# Designing an antibody against an AraC effector-binding domain

The target is an AraC effector-binding domain-containing protein from Bacilli.

Target sequence: MKLYEIDSVRTNNFSKDVGEKIGQLWSQVMSQVQNDDTVIYGIYHDYENDYHGDYTLTIASEQKTVKRLLDIPSQKYELFPVDTTSEIGVIEAWQKVWSLEEESKIERTYQYDFEKYDLDGTVTLYIGIQ

Starting antibody Fv, with heavy (HC) and light (LC) chains each numbered sequentially: VH: EVQLVQSGAEVKKPGSSVKVSCKASGGTFSDDTISWVRQAPGQGLEWMGVISPEYGFTNYAQKFQGRVTITADESTSTAYMELSSLRSEDTAVYYCARRGKHTRVLDSWGQGTLVTVSS VL: NFMLTQPHSVSESPGKTVTISCTRSSGNIGNYTVQWYQQRPGSAPTTVIYENNKRPSGVPDRFSGSIDSSSNSASLTISGLKTEDEADYYCQSYDRPLGHRVFGGGTKLTVL

Modelled complex:
């Protein structure tokens, strides 16, 4: 799957500033592009280890940009719907993923995971699985 | 019934910061989200951002990114909104509002805090 | 970003029906939910409609909400209008991808 990078950040879930870094990333992206015009992806990749370690969050779109092309290899995904009526719907969906992982009900690859923000207003979490 | 009680009115100089508190009583704090909404004199409502106290998750309106910080203290059931680099156009009534878990709507509002920015 | 446009003011007599419109400038309004808030002078807002057409407990059924995808708008309808309904009314919807709340400019309802 070929997408166009807008911006990215390297962080981890246990740093004190993770929320600020991710919020600033999205703020900069939304000054450049509108979701009503293109499908937007929040892509989690280059995991140091698992969800405990460092990762890169890259925001990308299907719309061509002057920035680099990002090529996401094919893999199996488990899909998790996001509640779009909630400001915390994305984090609630991630909490479900982590719960299932802790219960050994999914086996994550830790290659690429992404949030897809579709033109029809749906938001879906794609979790790479074995 | 959850009630939100905010700190008192403040007068600030341009370039300074203000921190408004919002204390929840009569219910749990951790399962809900707290939004901050402001209203300039004679103007409409403007959403500033939200915190989920349980997750420490924050989300700020694009206009306020870099100037606003929303925090929460679960032990005291209090949310805070701090706005830095104040300008005269930041003169407004600042509301906190709780989103009910099941309705997904701002169903409890604080009384509002007037912040006046004047030279 | 997008805007939600409301009429600045509407007026109607007691017992009649009023409709307040809320037009979304970009994006399909049907892809988002719309909330409606009532604000009396000197008071914080209260919710009268959520998720397009649902009423919180305690809100009379003479308040109703609807969506019209063809005009890209939402409507708040108040039937059996009472003097106590005199207030400012705000619509609110969401911006994507982060689910930020955006309010309309507000409508002053006068009951004559």
């Amino acid at each position: 799957m070929k997408l166009y990078e807008i911006d990215s950040v390297r962080t981890n879930n246990f740093s004190k500033d993770v929320g600020e870094k991710i919020g600033q990333l999205w703020s900069q992206v939304m000054s450049q592009v509108q979701n009503d015009d293109t499908v937007i992806y929040g892509i989690y990749h280059d995991y140091e280890n698992d969800y405990h370690g460092d990762y890169t969050l890259t925001i990308a779109s299907e719309q061509k940009t002057v920035k680099r092309l990002l090529d996401i290899p094919s893999q199996k995904y488990e899909l998790f719907p996001v509640d779009t009526t909630s400001e915390i719907g994305v984090i609630e969906a991630w909490q479900k993923v982590w719960s299932l992982e802790e219960e050994s009900k999914i086996e994550r690859t830790y290659q690429y995971d992404f949030e897809k923000y579709d033109l029809d207003g749906t938001v879906t979490l794609y979790i790479g699985i074995q | 019934e959850v009630q939100l009680v905010q700190s008192g009115a403040e007068v600030k100089k341009p370039g300074s910061s203000v921190k408004v508190s919002c204390k929840a009583s009569g219910g749990t704090f951790s399962d809900d989200t707290i939004s901050w909404v402001r209203q300039a004199p004679g103007q409409g409502l403007e959403w500033m951002g939200v915190i989920s106290p349980e997750y420490g998750f924050t989300n700020y309106a694009q206009k306020f990114q870099g100037r606003v910080t929303i925090t929460a203290d679960e032990s005291t059931s209090t949310a805070y909104m701090e706005l830095s680099s104040l300008r005269s156009e930041d003169t407004a009534v600042y509301y906190c509002a709780r989103r009910g878990k099941h309705t997904r709507v701002l169903d409890s509002w604080g009384q509002g805090t007037l912040v006046t920015v004047s030279s | 970003n997008f805007m939600l446009t409301q009429p600045h003011s509407v007026s109607e007599s007691p017992g009649k029906t009023v409709t307040i419109s809320c037009t979304r400038s970009s994006g399909n309004i049907g892809n988002y939910t719309v909330q409606w808030y009532q604000q009396r002078p000197g008071s914080a807002p209260t919710t009268v409609i959520y998720e397009n057409n649902k009423r919180p407990s305690g809100v009379p059924d003479r308040f109703s909400g609807s969506i019209d995808s063809s005009s890209n708008s939402a409507s708040l309808t108040i039937s059996g209008l009472k003097t106590e309904d005199e207030a400012d009314y705000y619509c609110q919807s969401y911006d994507r991808p982060l689910g930020h709340r955006v309010f309309g400019g507000g409508t002053k309802l006068t009951v004559l």

All structures and outcomes here are computed, not measured, and each effect reflects how a model rates the predicted interface.

## Round 1

What happens when HC Arg104Leu removes a charge from CDR-H3?

Result: Predicted binding is unchanged, so the starting design remains the incumbent, the best so far. Arginine forms salt bridges with target Asp83 and Glu92, whereas leucine rests against Thr85. New hydrogen bonds elsewhere may offset the missing bridges.

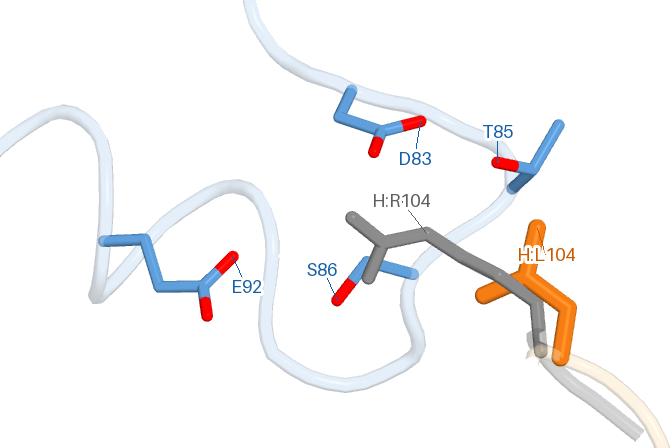
HC Arg104Leu near target Asp83, Thr85 and Glu92, with the old side chain gray, the new one orange and target residues blue. In every panel, a dashed line is a polar contact in that particular model; the discussion ignores those that don't recur across predictions.

## Round 2

How does LC Pro97Tyr fare in CDR-L3?

Result: Predicted binding is improved, and the mutation is kept. Tyrosine retains proline's contacts with target Trp26, Met30 and Tyr117, reaches Ile40 and hydrogen-bonds to Asp36. A neutral side chain with a polar tip may suit this largely hydrophobic patch.

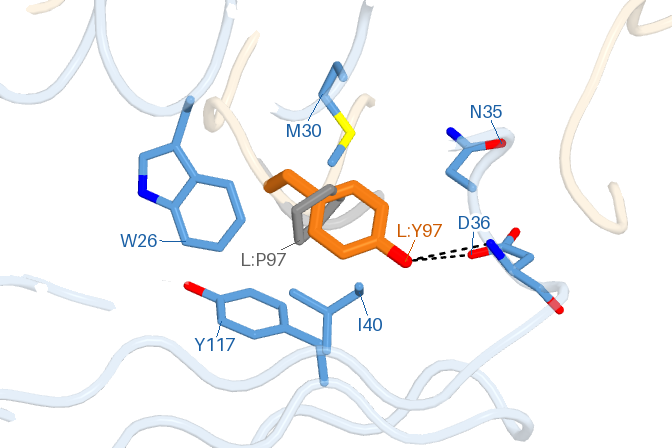
LC Pro97Tyr among target Trp26, Met30, Asp36, Ile40 and Tyr117.

## Round 3

What does LC Tyr97Lys do at the same site?

Result: The predicted loss is large, and tyrosine stays. Lysine forms a salt bridge with target Asp36 and still touches Met30 and Ile40, but leaves Trp26 and Tyr117. The bridge probably cannot repay placing a charge among hydrophobic groups.

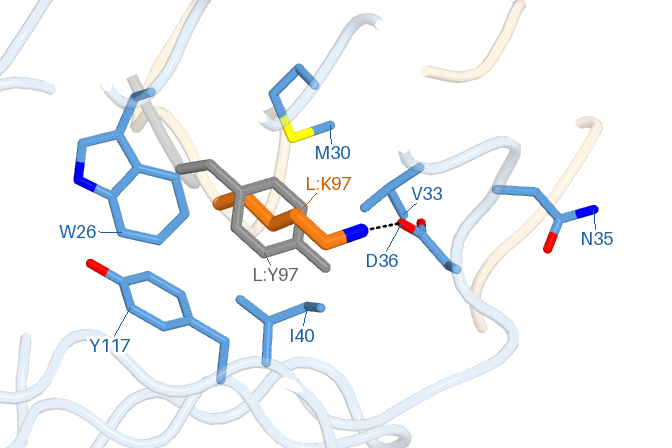
LC Tyr97Lys with target Trp26, Met30, Asp36, Ile40 and Tyr117.

## Round 4

What follows from pairing HC Thr33Tyr in CDR-H1 with HC Asn59Tyr in CDR-H2?

Result: Predicted binding is greatly reduced, and neither is kept. HC position 33 still contacts target Ile88, and 59 still only grazes Glu87. However, the antibody shifts, and HC Ser52 and Tyr55 lose contact with Ile88. Added bulk may be responsible, though this round cannot separate the mutations.

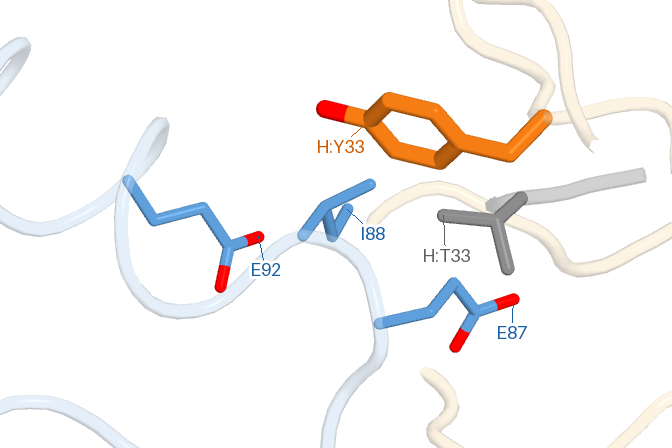
HC Thr33Tyr beside target Glu87, Ile88 and Glu92.

## Round 5

How does the interface respond to LC Arg101Val in CDR-L3?

Result: A predicted loss leaves the incumbent in place. Valine still touches target Glu87 but cannot replace arginine's salt bridge, suggesting that this acid prefers a positive partner.

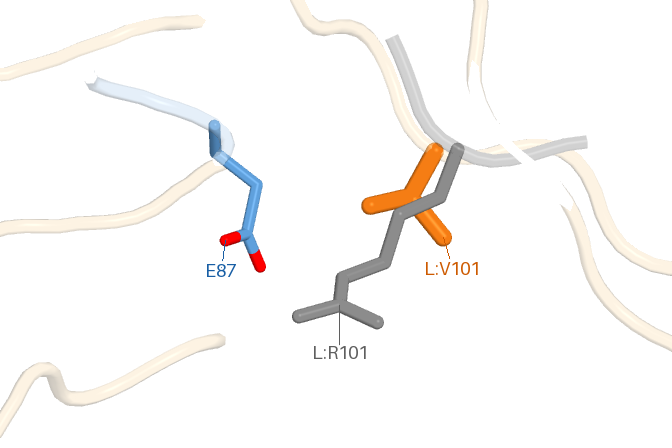
LC Arg101Val beside target Glu87.

## Round 6

What about a smaller side chain, with LC Arg101Ala?

Result: Predicted binding is again reduced, so arginine stays. Alanine scarcely reaches target Glu87, which also loses a hydrogen bond from HC Ser35. Both replacements remove the salt bridge, the likely common cause.

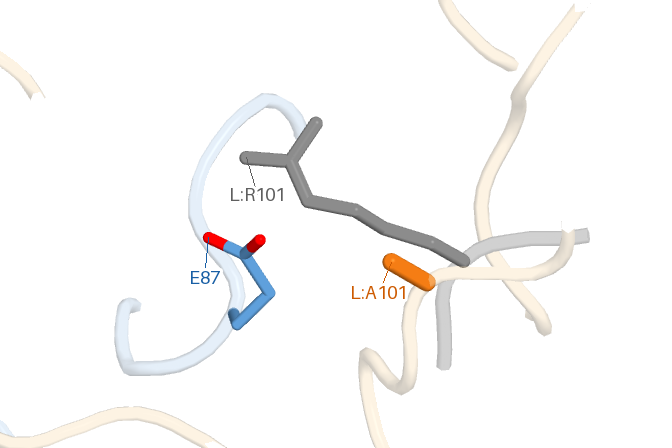
LC Arg101Ala beside target Glu87.

## Round 7

What is the effect of LC Tyr32Arg in CDR-L1?

Result: A predicted gain makes this the incumbent. Tyrosine's hydrogen bond to target Asp36 gives way to arginine lying against Thr84. A long, positive side chain may suit that acid-rich target loop, although HC contacts also rearrange.

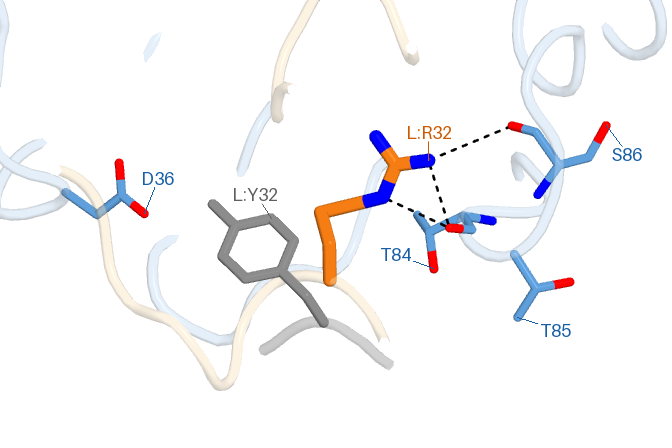
LC Tyr32Arg with target Asp36, Thr84, Thr85 and Ser86.

## Round 8

How do HC Phe57Tyr in CDR-H2 and LC Ser26Gln in CDR-L1 fare together?

Result: Predicted binding is improved, and both carry forward. The HC ring keeps target Ile91 and trades Gln95 for Ile88, while HC Tyr55 regains Ile88 and Glu92. LC position 26 only brushes target Gln34, before and after. Better packing around Ile88 is plausible, but neither mutation is tested alone.

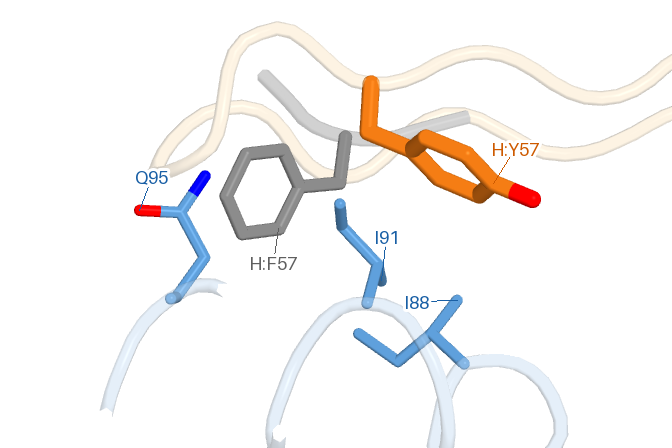
HC Phe57Tyr near target Ile88, Ile91 and Gln95.

## Round 9

What does HC Arg104Ile do in CDR-H3?

Result: Predicted binding is reduced, and the mutation is dropped. A salt bridge to target Asp83 and a hydrogen bond to Thr85 become simple packing against Thr85. Since leucine is tolerated in round 1, isoleucine's branching near the backbone, or the changed incumbent, may matter more than charge.

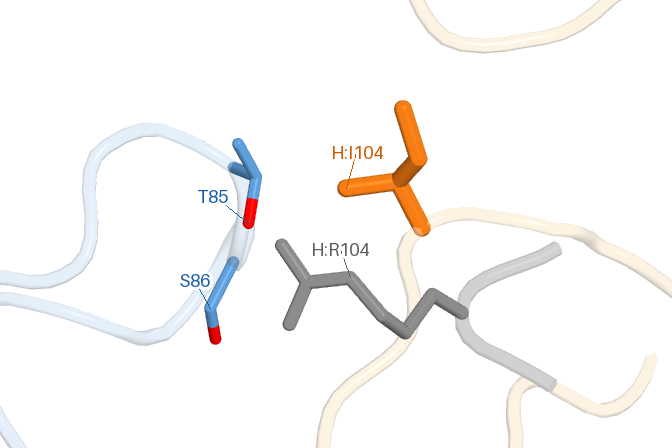
HC Arg104Ile near target Thr85 and Ser86, with the old binder laid onto the new pose.

## Round 10

What happens when LC Arg32Lys exchanges one positive residue for another?

Result: There is a predicted loss, so arginine remains. In the incumbent, it lies against target Thr84 and hydrogen-bonds to the backbone of Thr84 and Ser86, whereas lysine merely skims Thr85. Arginine's reach and forked tip seem to offer something that charge alone does not.

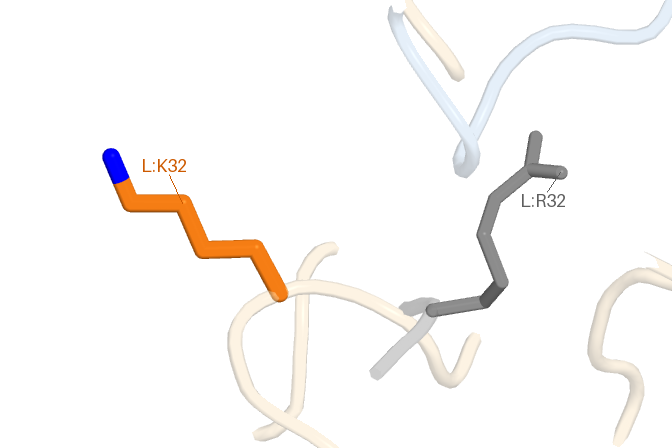
LC Arg32Lys, with the old binder laid onto the new pose and no target residue close enough to draw.

## Round 11

How does LC Tyr97Asn compare with the incumbent?

Result: Predicted binding is essentially unchanged, and tyrosine is retained. Asparagine gives up target Ile40 but keeps Trp26, Met30 and Tyr117. A ring thus appears optional; unlike lysine, asparagine is neutral and preserves both aromatic partners.

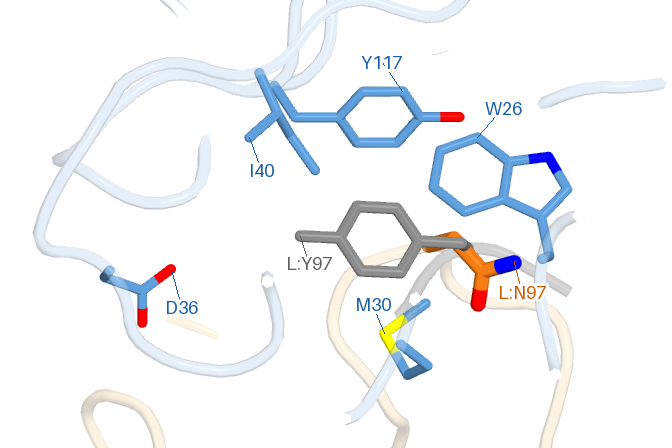
LC Tyr97Asn among target Trp26, Met30, Ile40 and Tyr117.

## Round 12

What comes of HC Arg104Lys?

Result: With no clear predicted gain or loss, the incumbent stands. Lysine preserves the salt bridge to target Asp83, and the lost hydrogen bond to Thr85 seems dispensable.

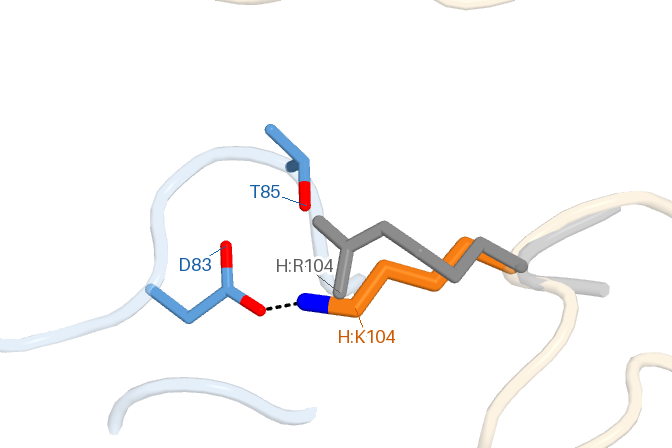
HC Arg104Lys beside target Asp83 and Thr85.

## Round 13

What happens when HC Arg99Ala shortens another CDR-H3 side chain?

Result: Predicted binding holds steady, and the mutation is not adopted. Alanine loses arginine's hydrogen bond to the target Thr85 backbone and its contact with Ser86. HC Arg104 may compensate by reaching Ser86 and pairing with Glu92.

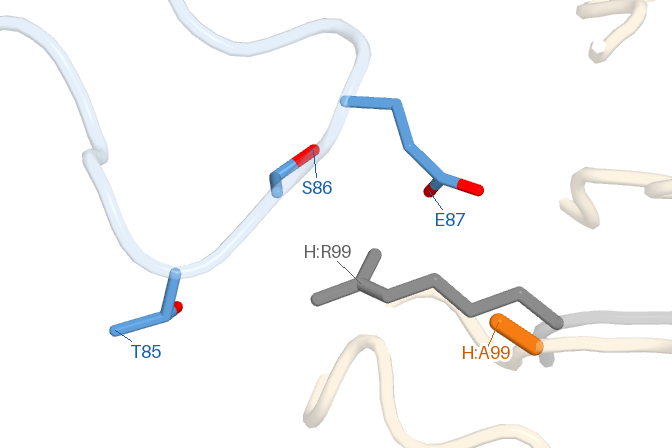
HC Arg99Ala near target Thr85, Ser86 and Glu87.

## Round 14

How does adding a ring to CDR-L3 with LC Gly99Tyr turn out?

Result: Predicted binding is unchanged, so glycine stays. Where glycine hardly meets target Glu87, tyrosine packs against both Glu87 and Thr84. Meanwhile LC Arg32 leaves Thr84 and Ser86 for the Gly121 backbone, so the changes may cancel.

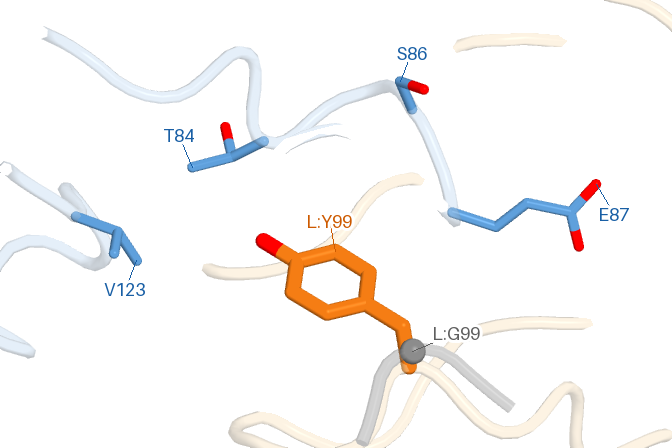
LC Gly99Tyr near target Thr84, Ser86 and Glu87.

## Round 15

What does HC Thr33Tyr do on its own?

Result: It brings a predicted loss and is discarded. Tyrosine keeps target Ile88 and exchanges threonine's hydrogen bond to Glu87 for bonds to Ser86 and Glu92. However, HC Tyr55 and Tyr57 both lose Ile88, suggesting that the ring displaces its neighbors.

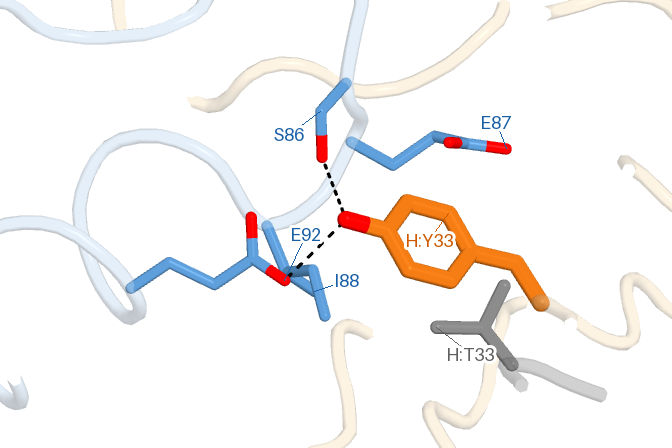
HC Thr33Tyr with target Ser86, Glu87, Ile88 and Glu92.

## The final design

The overall best is the round 8 design, carrying HC Phe57Tyr with LC Ser26Gln, Tyr32Arg and Pro97Tyr. Its predicted binding is greatly improved over the start, and its interface is modelled with confidence.

Final sequence: VH: EVQLVQSGAEVKKPGSSVKVSCKASGGTFSDDTISWVRQAPGQGLEWMGVISPEYGYTNYAQKFQGRVTITADESTSTAYMELSSLRSEDTAVYYCARRGKHTRVLDSWGQGTLVTVSS VL: NFMLTQPHSVSESPGKTVTISCTRSQGNIGNRTVQWYQQRPGSAPTTVIYENNKRPSGVPDRFSGSIDSSSNSASLTISGLKTEDEADYYCQSYDRYLGHRVFGGGTKLTVL

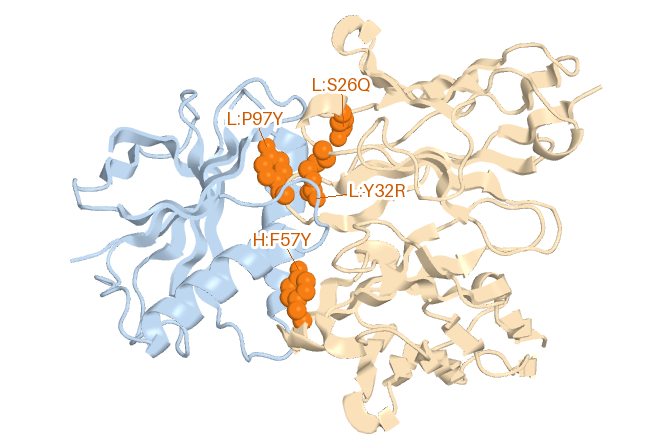
The final complex, with the target pale blue, the binder pale orange and mutated side chains as orange spheres.

## What this target wants

Along the target loop from Asp83 to Ile88, the predictions favor arginine at LC 101, pairing with Glu87, and at LC 32, reaching the backbone. Around target Ile88, they favor a small HC Thr33 beside the rings of HC Tyr55 and Tyr57, though Tyr57 is tested only alongside LC Gln26. At the target patch of Trp26, Met30 and Tyr117, they favor neutral tyrosine or asparagine at LC 97.

CDR-H3 is more forgiving, tolerating alanine at HC 99 and lysine or, in the starting design, leucine at HC 104. The predictions argue against lysine at LC 97 or 32, small nonpolar residues at LC 101, isoleucine at HC 104 and tyrosine at HC 33.